# Reading a nanobody's interface with an ArsR family regulator

The surface covered by this nanobody runs from the end of one target helix through an arginine-bearing loop, and across a short strand and loop to another helix. It mixes greasy side chains, exposed backbone and charges of both signs. The target is an ArsR family transcriptional regulator from a Planctomycetota bacterium.

Target sequence: MNATQPIPWQSLEKAAECFRVLAHPVRLRIVETVLARRATVGELAEVCELPPAMMSAHLRLMQRCGLLLAEREGRFCHYRAATDCLVDLMTCIRHRFDGEPPPPRKRS

Starting nanobody: QVQLVESGGGLVQAGGSLRLSCAASGSKYPIYDMGWYRQAPGKQRELVAAIIYLIGIKYADSVKGRFTLSRDNAKNTVYLQMNSLKPEDTAVYYCNVYLYRDYWGQGTQVTVSS

This is the structural model for those sequences.
Amino acid sequence: MNATQPIPWQSLEKAAECFRVLAHPVRLRIVETVLARRATVGELAEVCELPPAMMSAHLRLMQRCGLLLAEREGRFCHYRAATDCLVDLMTCIRHRFDGEPPPPRKRS
Amino acid sequence: QVQLVESGGGLVQAGGSLRLSCAASGSKYPIYDMGWYRQAPGKQRELVAAIIYLIGIKYADSVKGRFTLSRDNAKNTVYLQMNSLKPEDTAVYYCNVYLYRDYWGQGTQVTVSS
Repeated sequence: MNATQPIPWQSLEKAAECFRVLAHPVRLRIVETVLARRATVGELAEVCELPPAMMSAHLRLMQRCGLLLAEREGRFCHYRAATDCLVDLMTCIRHRFDGEPPPPRKRS
Repeated sequence: QVQLVESGGGLVQAGGSLRLSCAASGSKYPIYDMGWYRQAPGKQRELVAAIIYLIGIKYADSVKGRFTLSRDNAKNTVYLQMNSLKPEDTAVYYCNVYLYRDYWGQGTQVTVSS
């Protein structure tokens, strides 16, 4: 807690980049999932209903900006959240949107 | 952070029953994975039963048909009903939840006498 000093601009730049990465429904689902358990690419692909190659691309992007960690155990690689700050973020999302009624359905 | 309170252990004769409970508190975010592990003297900690997000309930082969895991979502509490207990079930039973990382209870002793 540093209430008397503003956050440095370099830190805000890094934070903005992480938020750009998080601004995607699939990547938010990935965060939700890895907070609940460590998961392999295949498990995450199944949850998000994506081909494994597409899921790997999301995971690499999120890992590169420091949102996820990959952990190897022999042949298997699983992902977990890199920081507990993601718990606070997902808590806020649930409070703001979880109880909101679904939007009206349009044609198709 | 997450705090776990276990209860329900004790001494019981073979063939008897016990019900373990574990209440999780201190989290503003839902806890999806909850369960029980056990550790007997001289052995490694092993899974007994757990609710696993998006998969369902998993049981160790040695307890299938005898133990039943259930959950009260309103109380954030998981229960382990242990029936037909055997001396081999004697162990310290640990509650486990996962949110970002593993959290463990202090453990509760279950002793099954012949």

Nothing was measured: every structure and effect described here came from computational prediction. Residues are numbered sequentially along each chain, without an antibody numbering scheme. Each trial altered the incumbent, the best design so far, and was compared with it.

## The target's 35–38 stretch and the neighboring helix

Trial 1 made Y98->N in the binder's CDR3, where the tyrosine lay against target L35, A36, R37 and R38. The variant showed greatly reduced predicted binding. No reliable complex emerged, probably because a small amide cannot cover this stretch as a ring does.

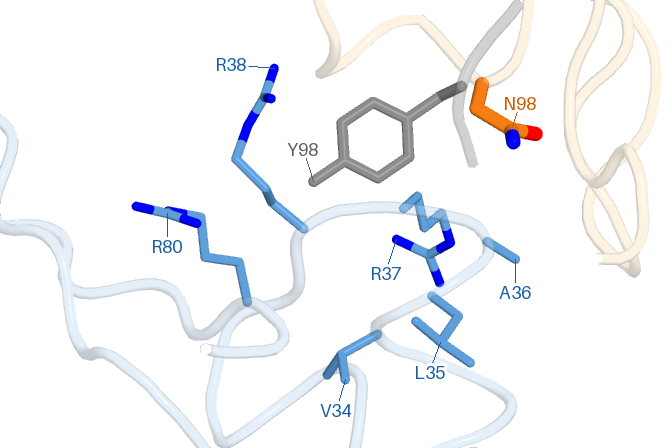
Y98->N overlaid on the earlier pose near target L35–R38, with the old side chain gray, the new one orange and target residues blue. Here and below, any dashes link polar atoms that lie close in one sampled model; the text follows the consensus of the predictions, so the two can differ.

Trial 2 evaluated Y98->W at the same site. This binder was predicted to bind far more weakly than the incumbent, and its placement was uncertain. Aromatic character alone was evidently insufficient, so tyrosine's size or hydroxyl may matter.

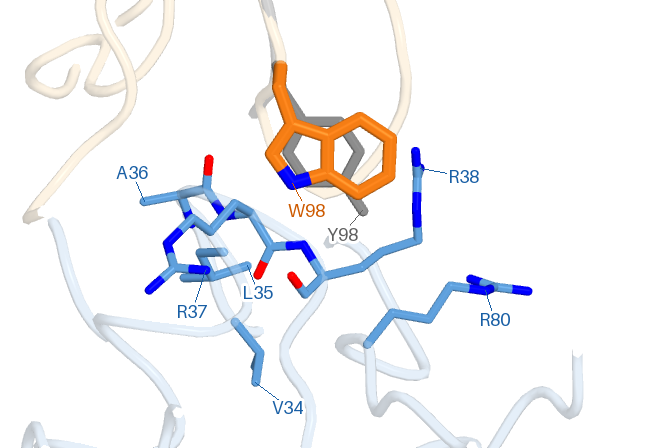
Y98->W overlaid on the earlier pose near target L35–R38.

Trial 3 made Y29->F in the binder's CDR1, where the tyrosine rested on target helix residues V87, M90, T91 and R94. The resulting sequence was expected to bind much more loosely and had no dependable pose. Only a hydroxyl was removed, and the contacts do not explain so large a loss.

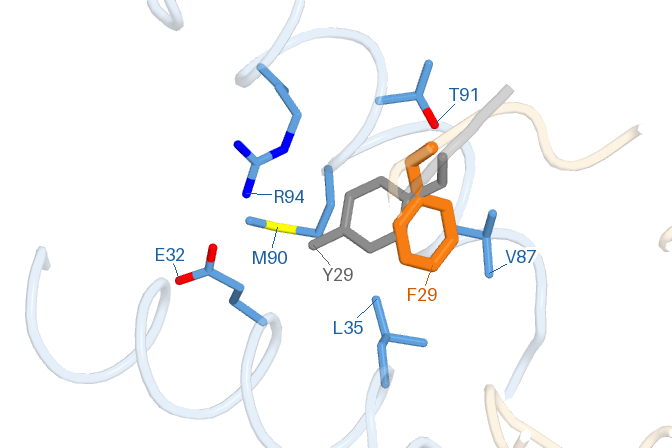
Y29->F near target V87, M90, T91 and R94.

Trial 4 tried Y98->Q, again replacing the binder's ring over target L35–R38. The predicted change in binding was a large decrease, with no convincing arrangement of the chains. Glutamine reaches farther than asparagine but presumably still lacks the broad packing face.

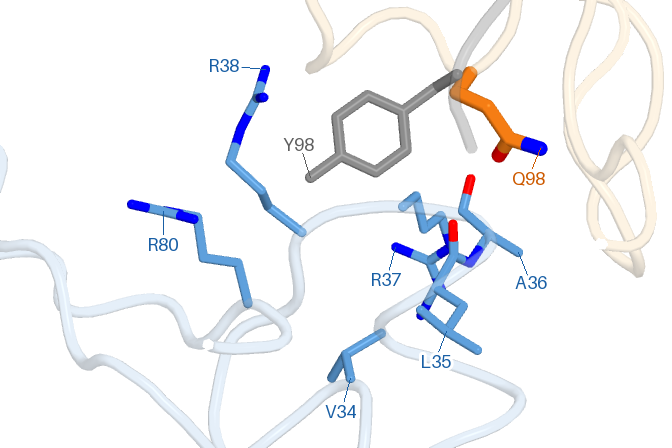
Y98->Q overlaid on the earlier pose near target L35–R38.

## Target R37 and the surface from L35 to R94

Trial 5 combined D33->E in CDR1 with Y100->W in CDR3. Binder D33 only grazed target A36 and R37, while Y100 shared a backbone hydrogen bond with target L35 and packed against L35 and A81–D84. The predicted effect on affinity was beneficial, and this pair became part of the incumbent.

E33 packed against target R37 and formed a salt bridge with it. W100 kept the backbone bond and traded packing on target L35 for V87. Binder Y29 also gained target L35, and Y53 added packing on R37. The longer acid and broader ring could each have helped, but this trial could not separate them.

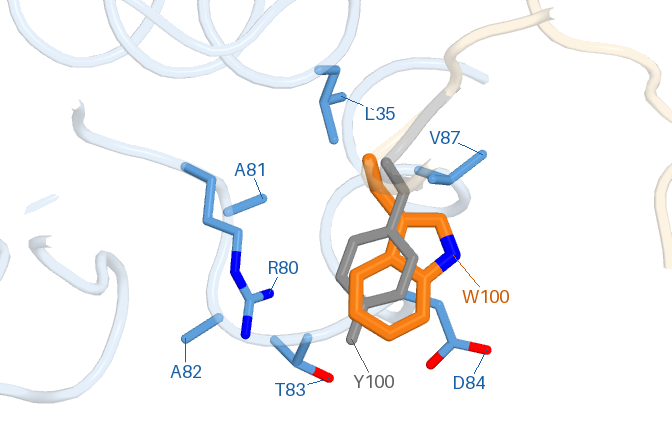
Y100->W near target L35, A81–D84 and V87.

Trial 6 made Y29->I, replacing the binder ring that now touched target L35 as well as V87, M90, T91 and R94. The variant showed sharply reduced modelled binding and no trustworthy pose. With phenylalanine also disfavored, hydrophobicity alone seemed inadequate here.

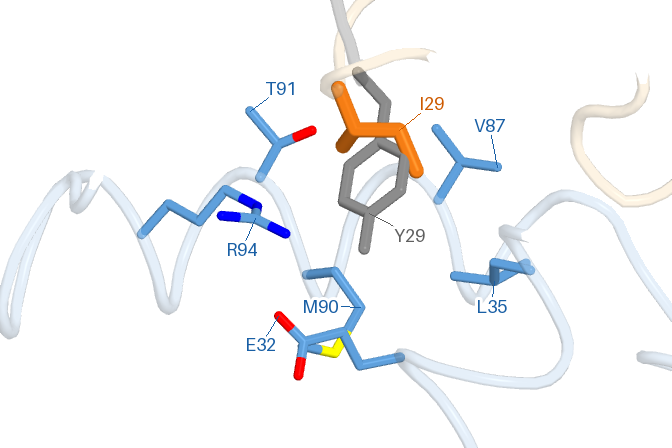
Y29->I near target L35, V87, M90, T91 and R94.

Trial 7 evaluated Y98->E, putting an acid where the binder's tyrosine met target L35–R38. This design was predicted to bind much more weakly and could not be placed with confidence. Nearby arginines might attract a carboxylate, but that apparently could not replace the ring's packing.

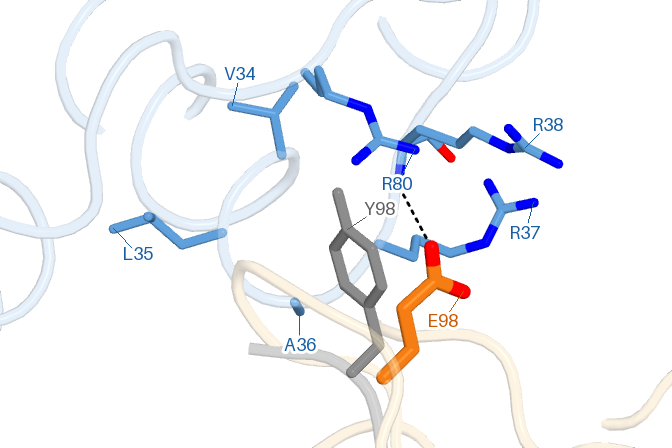
Y98->E near target L35–R38.

Trial 8 paired P30->G with L99->N. Binder P30 leaned on target R94, and L99 touched target L35 and V87. The sequence containing both was expected to bind far more loosely, with no settled pose. Glycine may have loosened CDR1, or asparagine may have suited the greasy patch poorly; neither was tested alone.

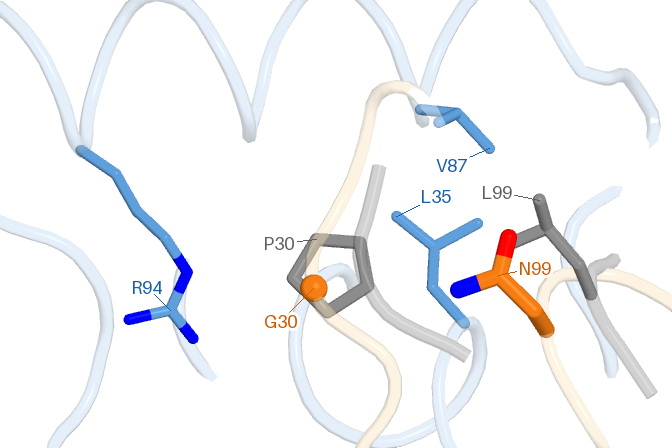
P30->G and L99->N near target L35, V87 and R94.

Trial 9 combined Y98->E with W100->Y. Binder Y98 covered target L35–R38, while W100 bonded to the L35 backbone and lay on A81–D84 and V87. Predicted binding fell steeply, and the complex was poorly defined. Y98->E had done as much alone, so this said little about position 100.

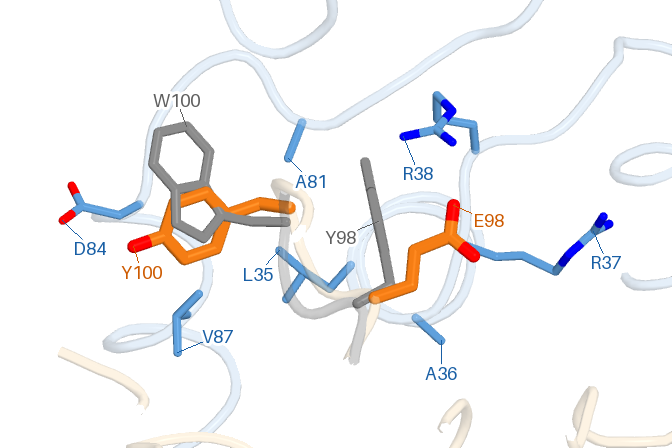
Y98->E and W100->Y overlaid on the earlier pose near target L35–R38, A81, D84 and V87.

## The charged edges of the site

Trial 10 made S27->R in CDR1, where the binder's serine had no consistent contact with the target. The expected effect on affinity was favorable, and R27 joined the incumbent. It formed salt bridges with target D84 and D88 and packed against D84 and V87. A long, positively charged side chain probably helped by reaching an acidic patch that serine left unused.

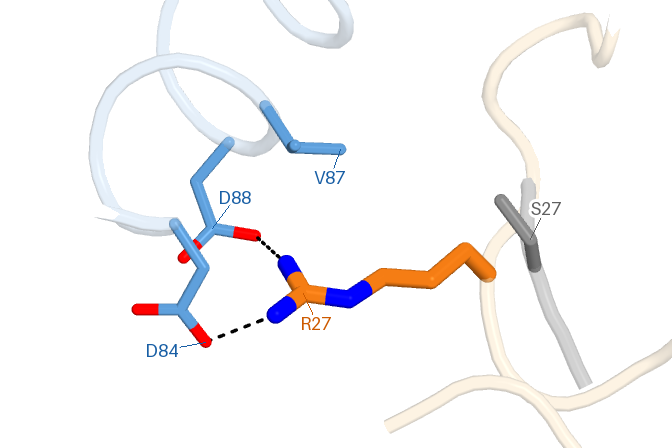
S27->R near target D84, V87 and D88.

Trial 11 made E33->N, replacing the binder's salt-bridge partner for target R37. The variant showed greatly reduced predicted binding and no reliable pose. The lost charge might have contributed, although one substitution could not distinguish charge from shape.

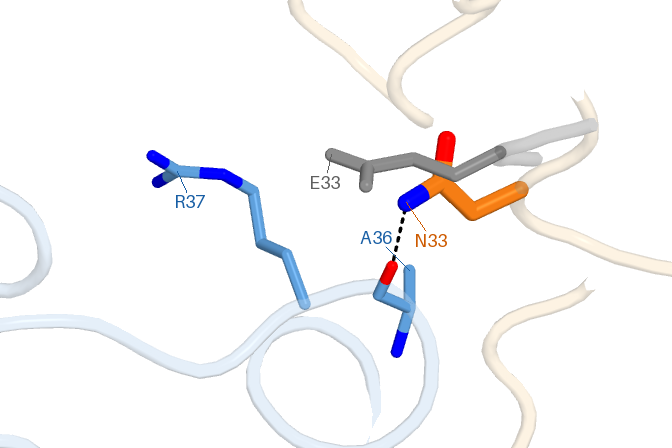
E33->N near target A36 and R37.

Trial 12 evaluated E33->W with D102->Y, exchanging the binder acids paired with target R37 and R38, respectively, for aromatic rings. This design was predicted to bind far more weakly, and its position was unresolved. Crowding or lost electrostatic attraction could be responsible, at either site.

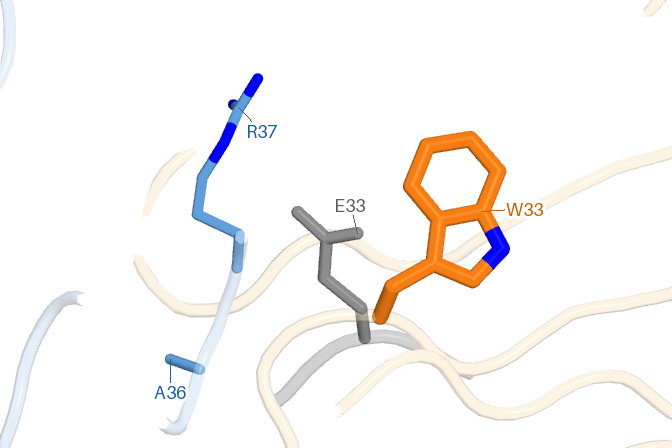
E33->W overlaid on the earlier pose near target A36 and R37.

## CDR3 against the target's loops

Trial 13 made W100->H, at the binder residue that bonded to the target L35 backbone and covered A81–D84 and V87. The sequence was expected to bind much more loosely and gave no dependable complex. Histidine is smaller and more polar than tryptophan or tyrosine, and probably covered this surface inadequately.

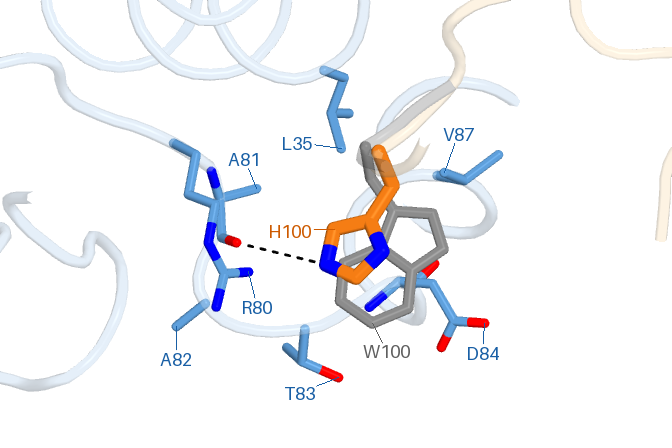
W100->H near target L35, A81–D84 and V87.

Trial 14 made D102->M, removing the binder's salt bridge to target R38. The computed change in binding was a large decrease, with no convincing pose. A neutral, greasy side chain may be a poor neighbor for this positively charged loop.

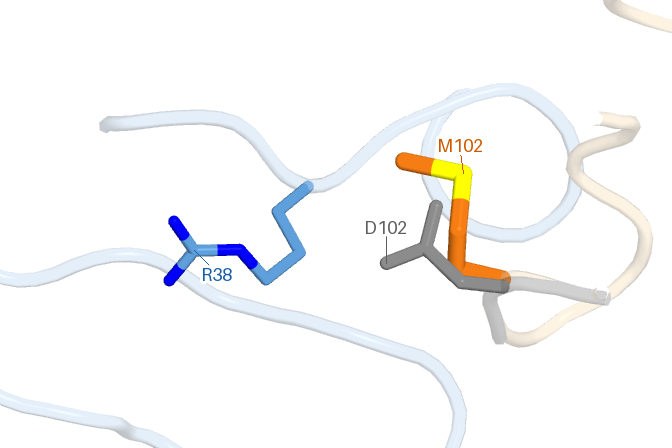
D102->M near target R38.

Trial 15 combined W100->Y, at the ring spanning target A81–D84 and V87, with D102->E, at the acid paired with target R38. Essentially no effect on affinity was predicted, and the incumbent kept W100 and D102.

Y100 preserved the backbone bond and packed on target L35, A81, T83 and D84. Binder Y29 lost target L35, while L54 picked up V47. E102 made no lasting contact, so the R38 salt bridge was dispensable in this combination. Beside the methionine result, this suggested that negative charge mattered more than the exact pairing.

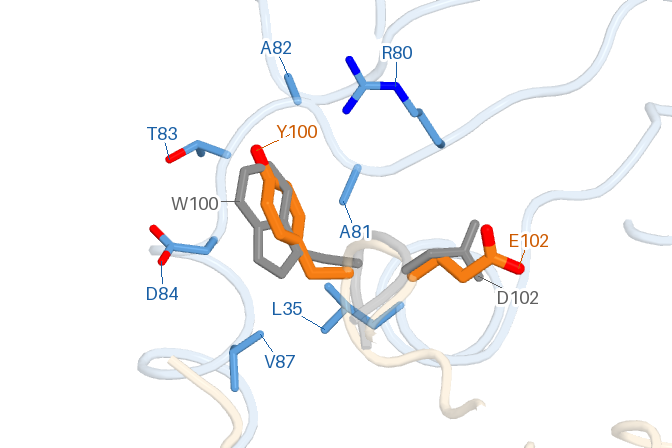
W100->Y and D102->E, with target L35, A81–D84 and V87 drawn.

## Around target A36 and R37

Trial 16 applied Y98->E to the incumbent now carrying R27, with the binder's tyrosine still lying across target L35–R38. The variant showed far weaker predicted binding and no trustworthy placement. The added contacts on the acidic patch apparently could not make up for losing this ring.

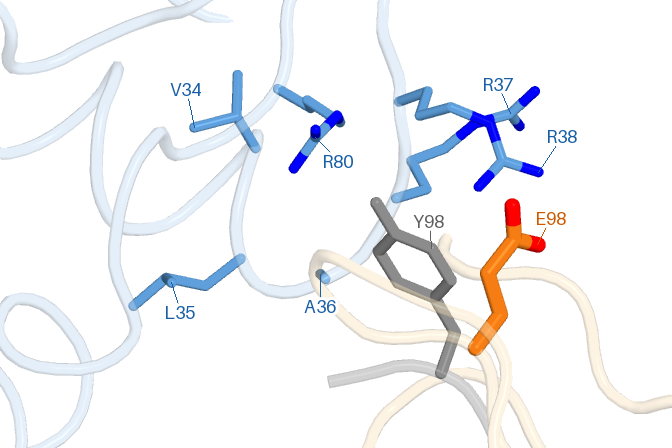
Y98->E overlaid on the earlier pose near target L35–R38.

Trial 17 evaluated E33->T, at the binder's salt bridge to target R37. This design was predicted to bind more strongly and became the incumbent. Binder T33 hydrogen-bonded to the backbone of target A36, and binder I55 gained packing against R37.

Position 33 therefore did not need a charge. Threonine's short, branched side chain may place a hydroxyl well while leaving room around target R37. Asparagine is also small and polar yet fared badly, which points to specific geometry.

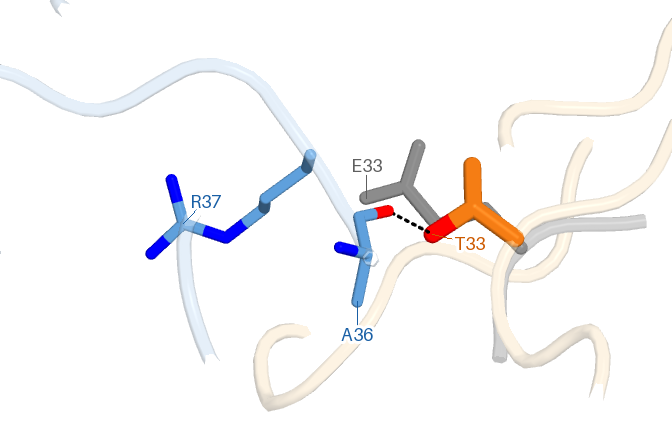
E33->T near target A36 and R37.

## What the target wants from a binder

The best design carried S27->R, D33->T and Y100->W relative to the start. Its predicted binding was much stronger, and its interface was modelled with confidence.

Final nanobody: QVQLVESGGGLVQAGGSLRLSCAASGRKYPIYTMGWYRQAPGKQRELVAAIIYLIGIKYADSVKGRFTLSRDNAKNTVYLQMNSLKPEDTAVYYCNVYLWRDYWGQGTQVTVSS

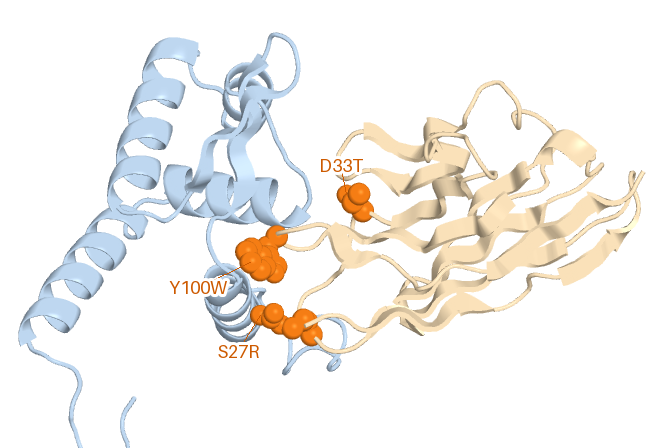
The whole final complex, with the target pale blue, the binder pale orange and side chains that differ from the start as orange spheres.

The predictions favor tyrosine at binder position 98, across target L35–R38, and at 29, against target L35 and the V87–R94 helix. Even aromatic replacements fared badly at both. Position 100 favors a large ring over target A81–D84, tryptophan or tyrosine rather than histidine, with its backbone bonded to L35.

Around that core, the predictions favor arginine at binder 27 facing target D84 and D88, threonine at 33 bonding to the A36 backbone, and an acid at 102 near R38. Binder P30 and L99 are best kept, although they were only changed together. Binder Y32, Y53, L54 and I55 also touch the target but went untested. The changes to avoid are replacing Y29 or Y98, putting asparagine at 33, and giving 102 a neutral, greasy side chain.